Editing a nanobody against a bacterial SnoaL-like domain-containing protein

The target is a bacterial SnoaL-like domain-containing protein: MSQQHLVDACRKAFTGFGRNDRSDLVAALADDVVFEFSDSLPYGGAYTGKEEFLAFWAHVYKEYEYFNYDARVVVESDGYIFVPVVARAKTKTGFSMENEHLFLFKVSDGKITYGRIYADTARGRDVLEGREPRRYPKLVLS

The starting nanobody, numbered sequentially along the chain, is: QVQLVESGGGLVQAEGSLRLSCLVSGDGLRKNGVGWYRQAPGKQREFVARISARGNIKYADSVRGRFTISKDNSKKTLYLQMGSLQPEDTAVYYCRLLGENNYWGQGTQVTVSS

The predicted pose of the binder on its target:
Amino acid sequence: MSQQHLVDACRKAFTGFGRNDRSDLVAALADDVVFEFSDSLPYGGAYTGKEEFLAFWAHVYKEYEYFNYDARVVVESDGYIFVPVVARAKTKTGFSMENEHLFLFKVSDGKITYGRIYADTARGRDVLEGREPRRYPKLVLS
Amino acid sequence: QVQLVESGGGLVQAEGSLRLSCLVSGDGLRKNGVGWYRQAPGKQREFVARISARGNIKYADSVRGRFTISKDNSKKTLYLQMGSLQPEDTAVYYCRLLGENNYWGQGTQVTVSS
């Protein structure tokens, strides 16, 4: 089964700083999708279904003036899609960060059934607590 | 591994009530969404109700107002209170742990006689 439309949806969702379009990704979610993020940050934990998936992002944007991604690759293998990405974000209180993320998506029957973000949660905590982390000395994926 | 064990099924007359239970191993009930699905003979398995780890509840339209999903994290048990039962509710009922992997119980039979 071709997964190219899911890869394309992920590319639209995570490519182009300030122009991330998640509409095709949301359309590809299973009704019972599970999305997870580390509970080290206030918006972490498990989110179930499309409605809670969207609520996760609303939760994030409550804290941030912007939170945008610029992915370099989208890798598909063995029913998974991996999106290593650099996030660039600024809190509503004015603190900025770069934050390396890895999105993992599991695919079944042409739908995304599971997603998870791996992130540098220490940097997320820094900006939410009013500190700016140092810029990365080198970005690995280039 | 995660284990899910349903109980509480049986034969009941139309308009009657039953309460299904599902024992969920480990921390699964607290950390995950859980739900009830059912499969009538000759039909595909269908969604009945779910409760998310965050407490949000969803029902299939066919059971809204008649069924109530709940959980008790201390007893590691998911419940489905079924009321105003009709013959169309006859099915094997499965509990399911929602997550990266699909974990299903063995099912419990509910039969509603007219």

All structures and effects on binding described here are computed, not measured.

The first mutant is G33H, in the binder's CDR1, where the glycine only grazes target T48. Adding this edit should make binding weaker, so the starting sequence remains the working design. The mutant has no reliable bound pose, though a plausible reading is that there is little room for a ring here.

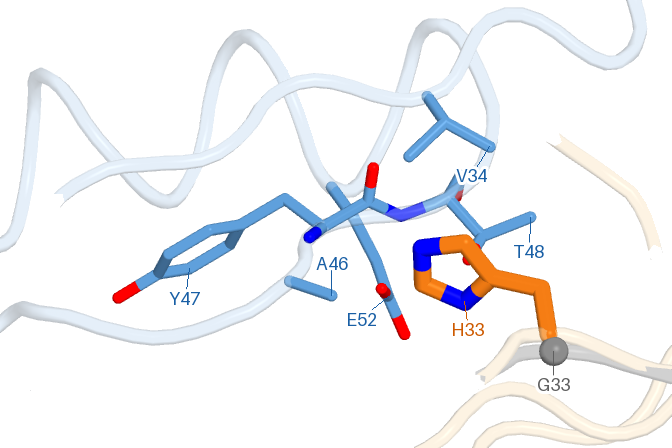
G33H is laid onto the earlier design's pose, with the old residue gray, the new side chain orange and target V34, A46, Y47, T48 and E52 blue. Here and below, any dashes link polar atoms that lie close in one sampled model; the description keeps to bonds found in a majority of the models.

R54E reverses the charge of a CDR2 arginine that lies against target Y47 and E52. With this edit, the interaction is predicted to be strongly disfavoured, and the arginine stays. No trustworthy pose emerges, but a glutamate would probably repel target E52 while offering less surface to the tyrosine ring.

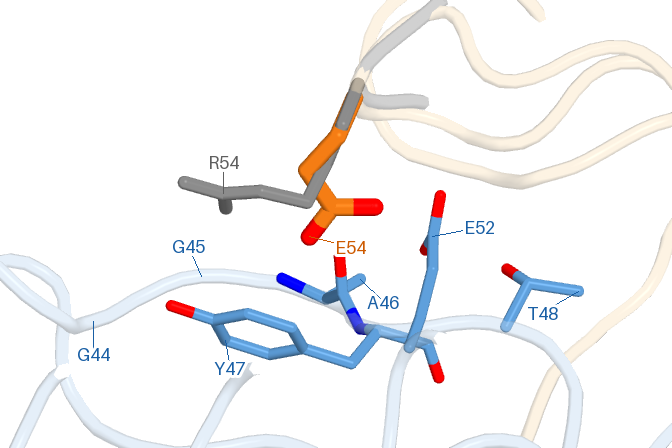
R54E is laid onto the earlier design's pose, near target residues including Y47 and E52.

L98V shortens a CDR3 leucine in faint contact with target D32, V34 and T48. The computed verdict is strongly destabilizing for binding, and the edit is discarded. The mutant cannot be placed with confidence. If leucine only just reaches this patch, valine likely falls short of it.

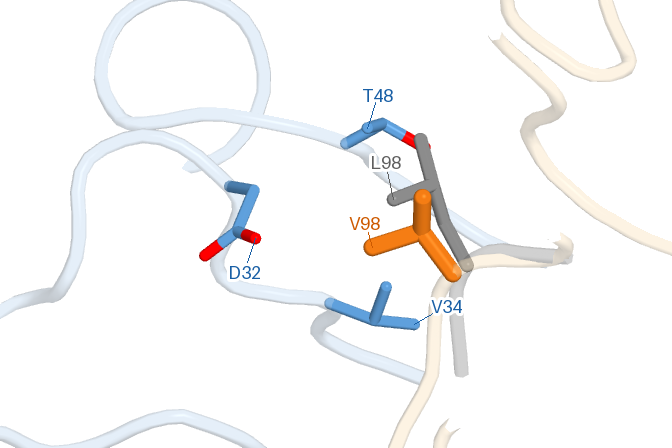
L98V is overlaid on the earlier design's pose, with target D32, V34 and T48.

G99L puts a side chain on a CDR3 glycine that brushes target V34 and Y114. Of the two, the working design is predicted to be the better binder by far. The mutant's pose is uncertain. Glycine fits tight spaces and allows backbone angles that other residues resist, and either property could matter here.

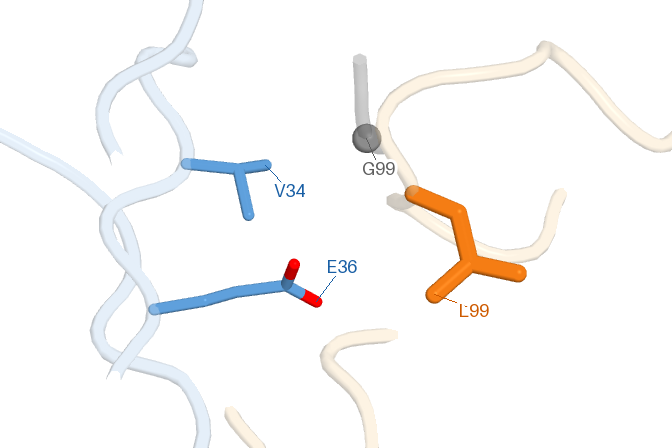
G99L is shown with target V34 and E36.

E100D trims a CDR3 glutamate that hydrogen bonds to target Y80, rests on target Y114 and makes a backbone hydrogen bond with target K106. This one is a drop, with much worse predicted binding. There is no dependable pose to inspect, but since the charge is unchanged, the shorter reach toward the tyrosines is a reasonable suspect.

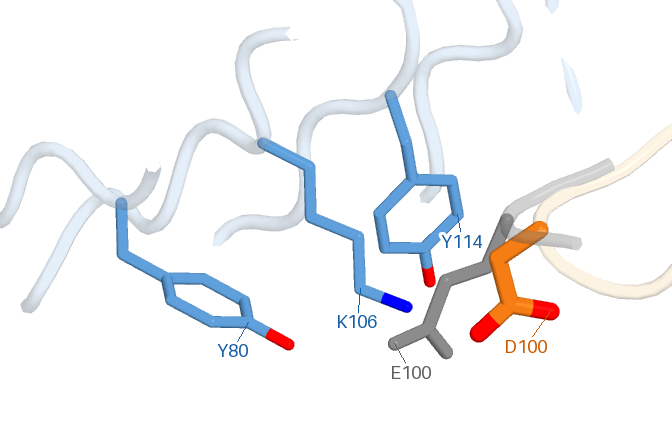
E100D is shown with target Y80, K106 and Y114.

G33V/G99S replaces the binder glycines that lightly touch target T48 (from CDR1) and target V34 and Y114 (from CDR3). Adding the pair should make binding much weaker, so neither is kept. The pose is unresolved and the blame cannot be divided, although the result fits the earlier losses at both glycines.

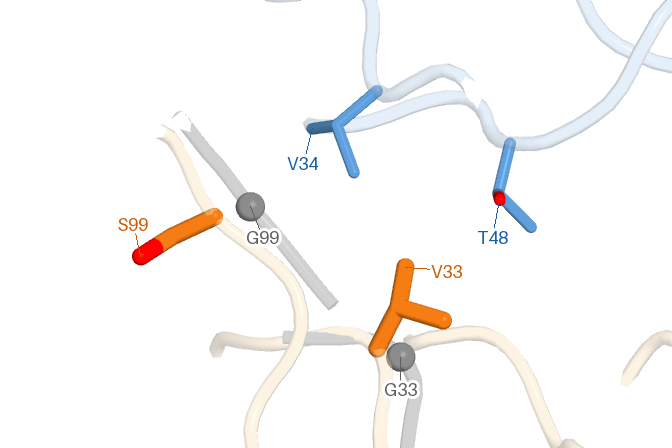
G33V/G99S is shown with target V34 and T48.

G33Q/E100D changes the glycine near target T48 along with the glutamate that contacts target Y80, K106 and Y114. In this mutant the interaction is expected to be heavily disfavoured, and the working design stands. Again no clear pose appears. E100D alone already gives a large loss, so this says little about the glutamine.

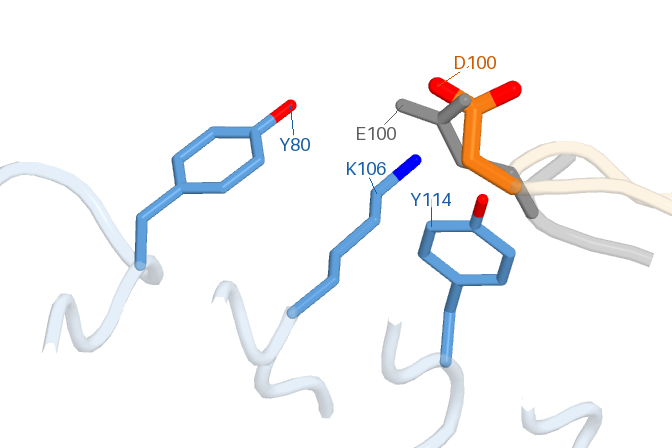
The E100D edit of G33Q/E100D is shown with target Y80, K106 and Y114.

E100F swaps that same glutamate, with its hydrogen bond to target Y80, for an aromatic ring. The predicted verdict is stabilizing for binding, and the mutant becomes the working design. Binder F100 gives up the bond to Y80 but packs against target Y80, K106 and Y114, and the backbone bond with K106 survives. Tyrosine rings and the hydrocarbon stem of a lysine offer plenty of nonpolar surface. Taken with E100D, this suggests that covering the patch matters more than carrying a negative charge.

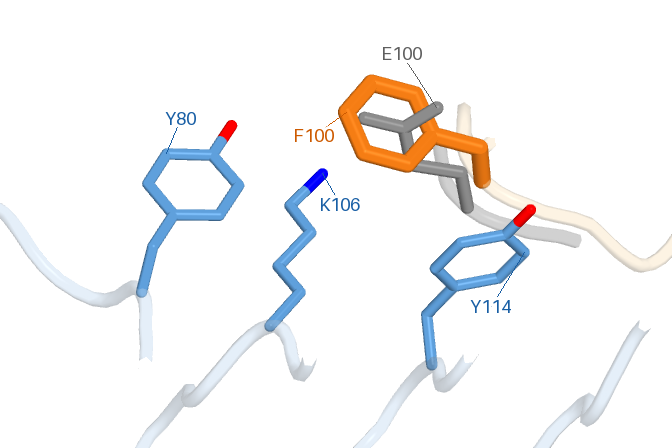
E100F is shown with target Y80, K106 and Y114.

K31R/L98F changes a CDR1 lysine that skims target A46 and the CDR3 leucine that just reaches target D32, V34 and T48. Between this mutant and the working design, the mutant is the better predicted binder, so both edits carry forward. Binder R31 forms a salt bridge with target D39, while F98 settles against D32, V34 and T48 on the target. The larger ring may fill space that leucine leaves open, but either edit could account for the gain.

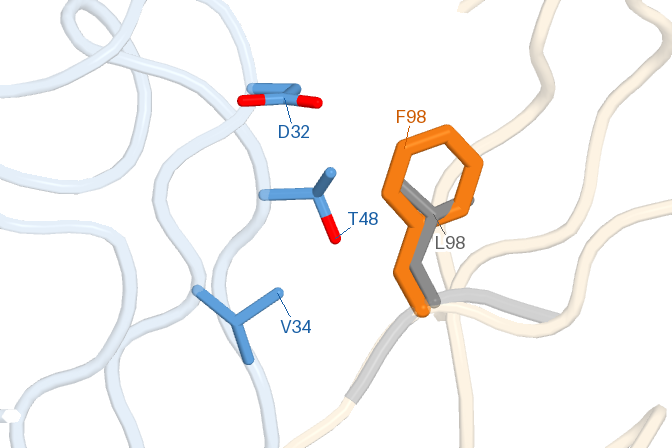
The L98F edit of K31R/L98F is shown with target D32, V34 and T48.

F98T replaces the ring lying on target D32, V34 and T48 with a small polar side chain. It is one to drop, as it is expected to bind worse. Binder T98 keeps only the contact with target D32. Elsewhere, binder R50 gains a hydrogen bond to the backbone of target D31 and binder R54 meets target A46, but R31 loses its salt bridge. As with valine, a small residue probably covers too little of the patch.

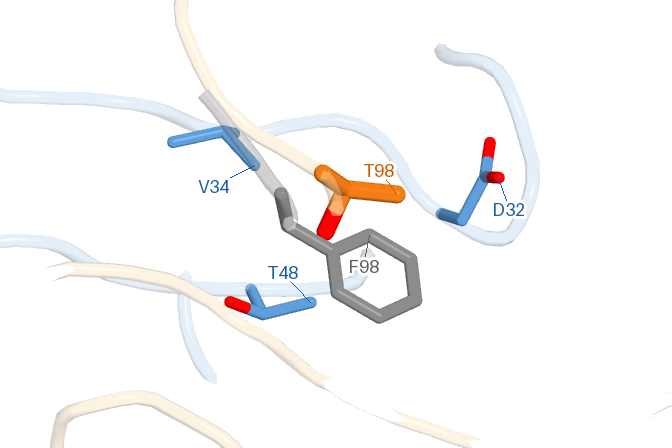
F98T is shown with target D32, V34 and T48.

N56Q/F98E lengthens a CDR2 asparagine that touches and hydrogen bonds to target E52, and puts an acid in place of the ring on target D32, V34 and T48. Adding these edits should weaken binding greatly, and both are left behind. Binder Q56 still touches target E52 but loses the hydrogen bond. Binder E98 contacts target V34 and hydrogen bonds to target T48, while binder A53 and R54 pick up target A46. The lost bond, the missing ring and a negative charge near target D32 could each contribute.

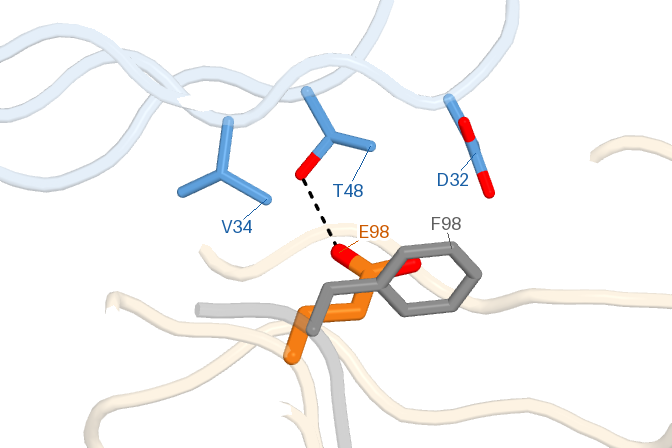
The F98E edit of N56Q/F98E is shown with target D32, V34 and T48.

R54E comes up again, now on the K31R/L98F/E100F background, removing the arginine that rests on target Y47 and E52. The interaction is again predicted to be strongly disfavoured, and R54 is retained. The mutant has no convincing pose. The gains in the other loops apparently cannot offset an acid placed beside target E52.

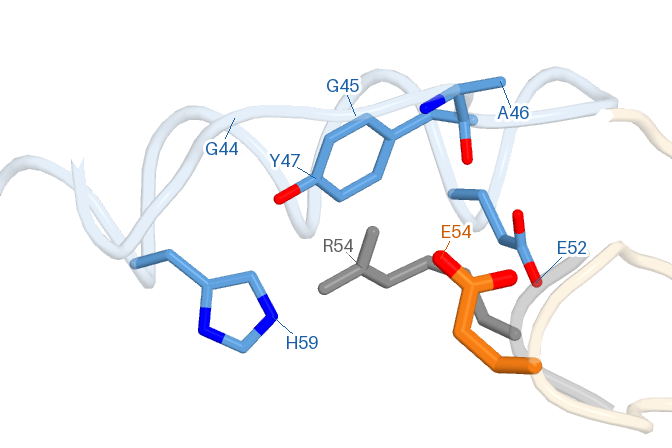
R54E is laid onto the earlier design's pose, near target residues including Y47, E52 and H59.

N32Y enlarges a CDR1 asparagine that makes only glancing contact with target E36. The modelled verdict is stabilizing for binding, and the edit joins the working design. Binder Y32 hydrogen bonds to target E36 and lies against both E36 and A46. Tyrosine likely suits the spot because its ring supplies packing surface and its hydroxyl can donate to a carboxylate. The gain comes even though binder R31 loses its salt bridge to target D39 and binder F98 no longer packs against target V34.

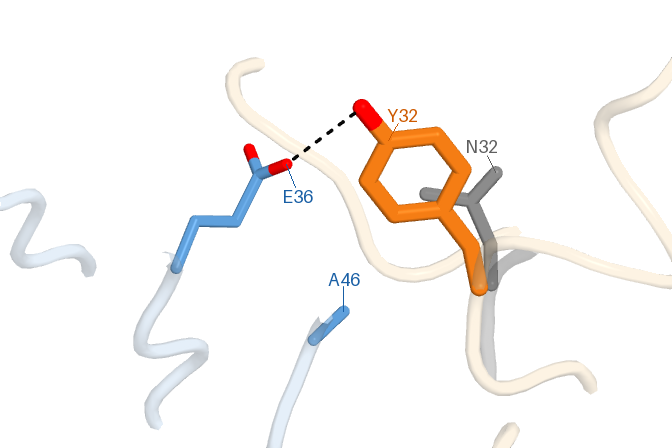
N32Y is shown with target E36 and A46.

G55L alters a CDR2 glycine that has no consistent contact with the target. Neither the mutant nor the working design is clearly the better predicted binder, so the glycine stays. The leucine finds no lasting contact either, which probably explains why it makes so little difference.

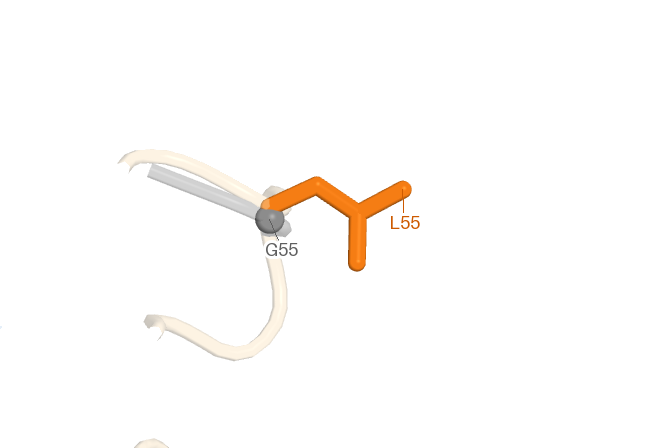
G55L is shown with no target residue close enough to draw.

G99F places a ring on the CDR3 glycine that brushes target V34 and Y114. This is a drop, with weaker predicted binding. Despite its size, binder F99 only grazes target V34, E36 and Y114. Those contacts do not explain the loss, though the loop may need glycine's flexibility or small size.

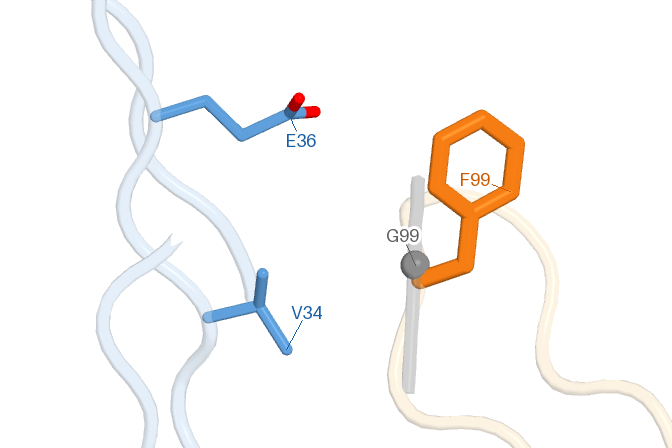
G99F is shown with target V34 and E36.

The best design overall is K31R/N32Y/L98F/E100F, which has a confidently modelled interface and is predicted to bind far better than the start: QVQLVESGGGLVQAEGSLRLSCLVSGDGLRRYGVGWYRQAPGKQREFVARISARGNIKYADSVRGRFTISKDNSKKTLYLQMGSLQPEDTAVYYCRLFGFNNYWGQGTQVTVSS

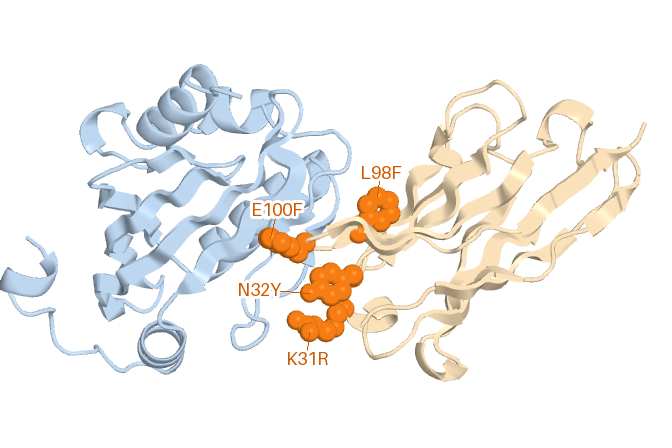
The whole final complex is shown with the target pale blue, the binder pale orange and the side chains that differ from the start as orange spheres.

Against this target, the predictions favour aromatic side chains at binder positions 32, 98 and 100. Tyrosine at 32 combines packing on target E36 and A46 with a hydrogen bond to E36. Phenylalanine at 98 covers target D32 and T48, and phenylalanine at 100 lies against target Y80 and Y114 while keeping the backbone bond with target K106. The case for binder R31 is less clear, since it is never tested alone and its salt bridge is absent from the final model.

The predictions also favour keeping the polar CDR2 cluster around target E52. Binder S52 and N56 hydrogen bond to that glutamate, and binder R54 rests against it while hydrogen bonding to target Y47 and H59. The final model further has binder R50 against target T48, binder R96 in a salt bridge with target D32, and binder N101 hydrogen bonded to target K106, although no edit probes these three or S52.

The changes to avoid, going by the predictions, are an acid at binder position 54, small residues (and possibly acids) at 98, and aspartate at 100. Extra bulk does not help everywhere: it gains nothing at 55, and every mutant that replaces G33 or G99 is predicted to bind worse, so those two are best left as glycine.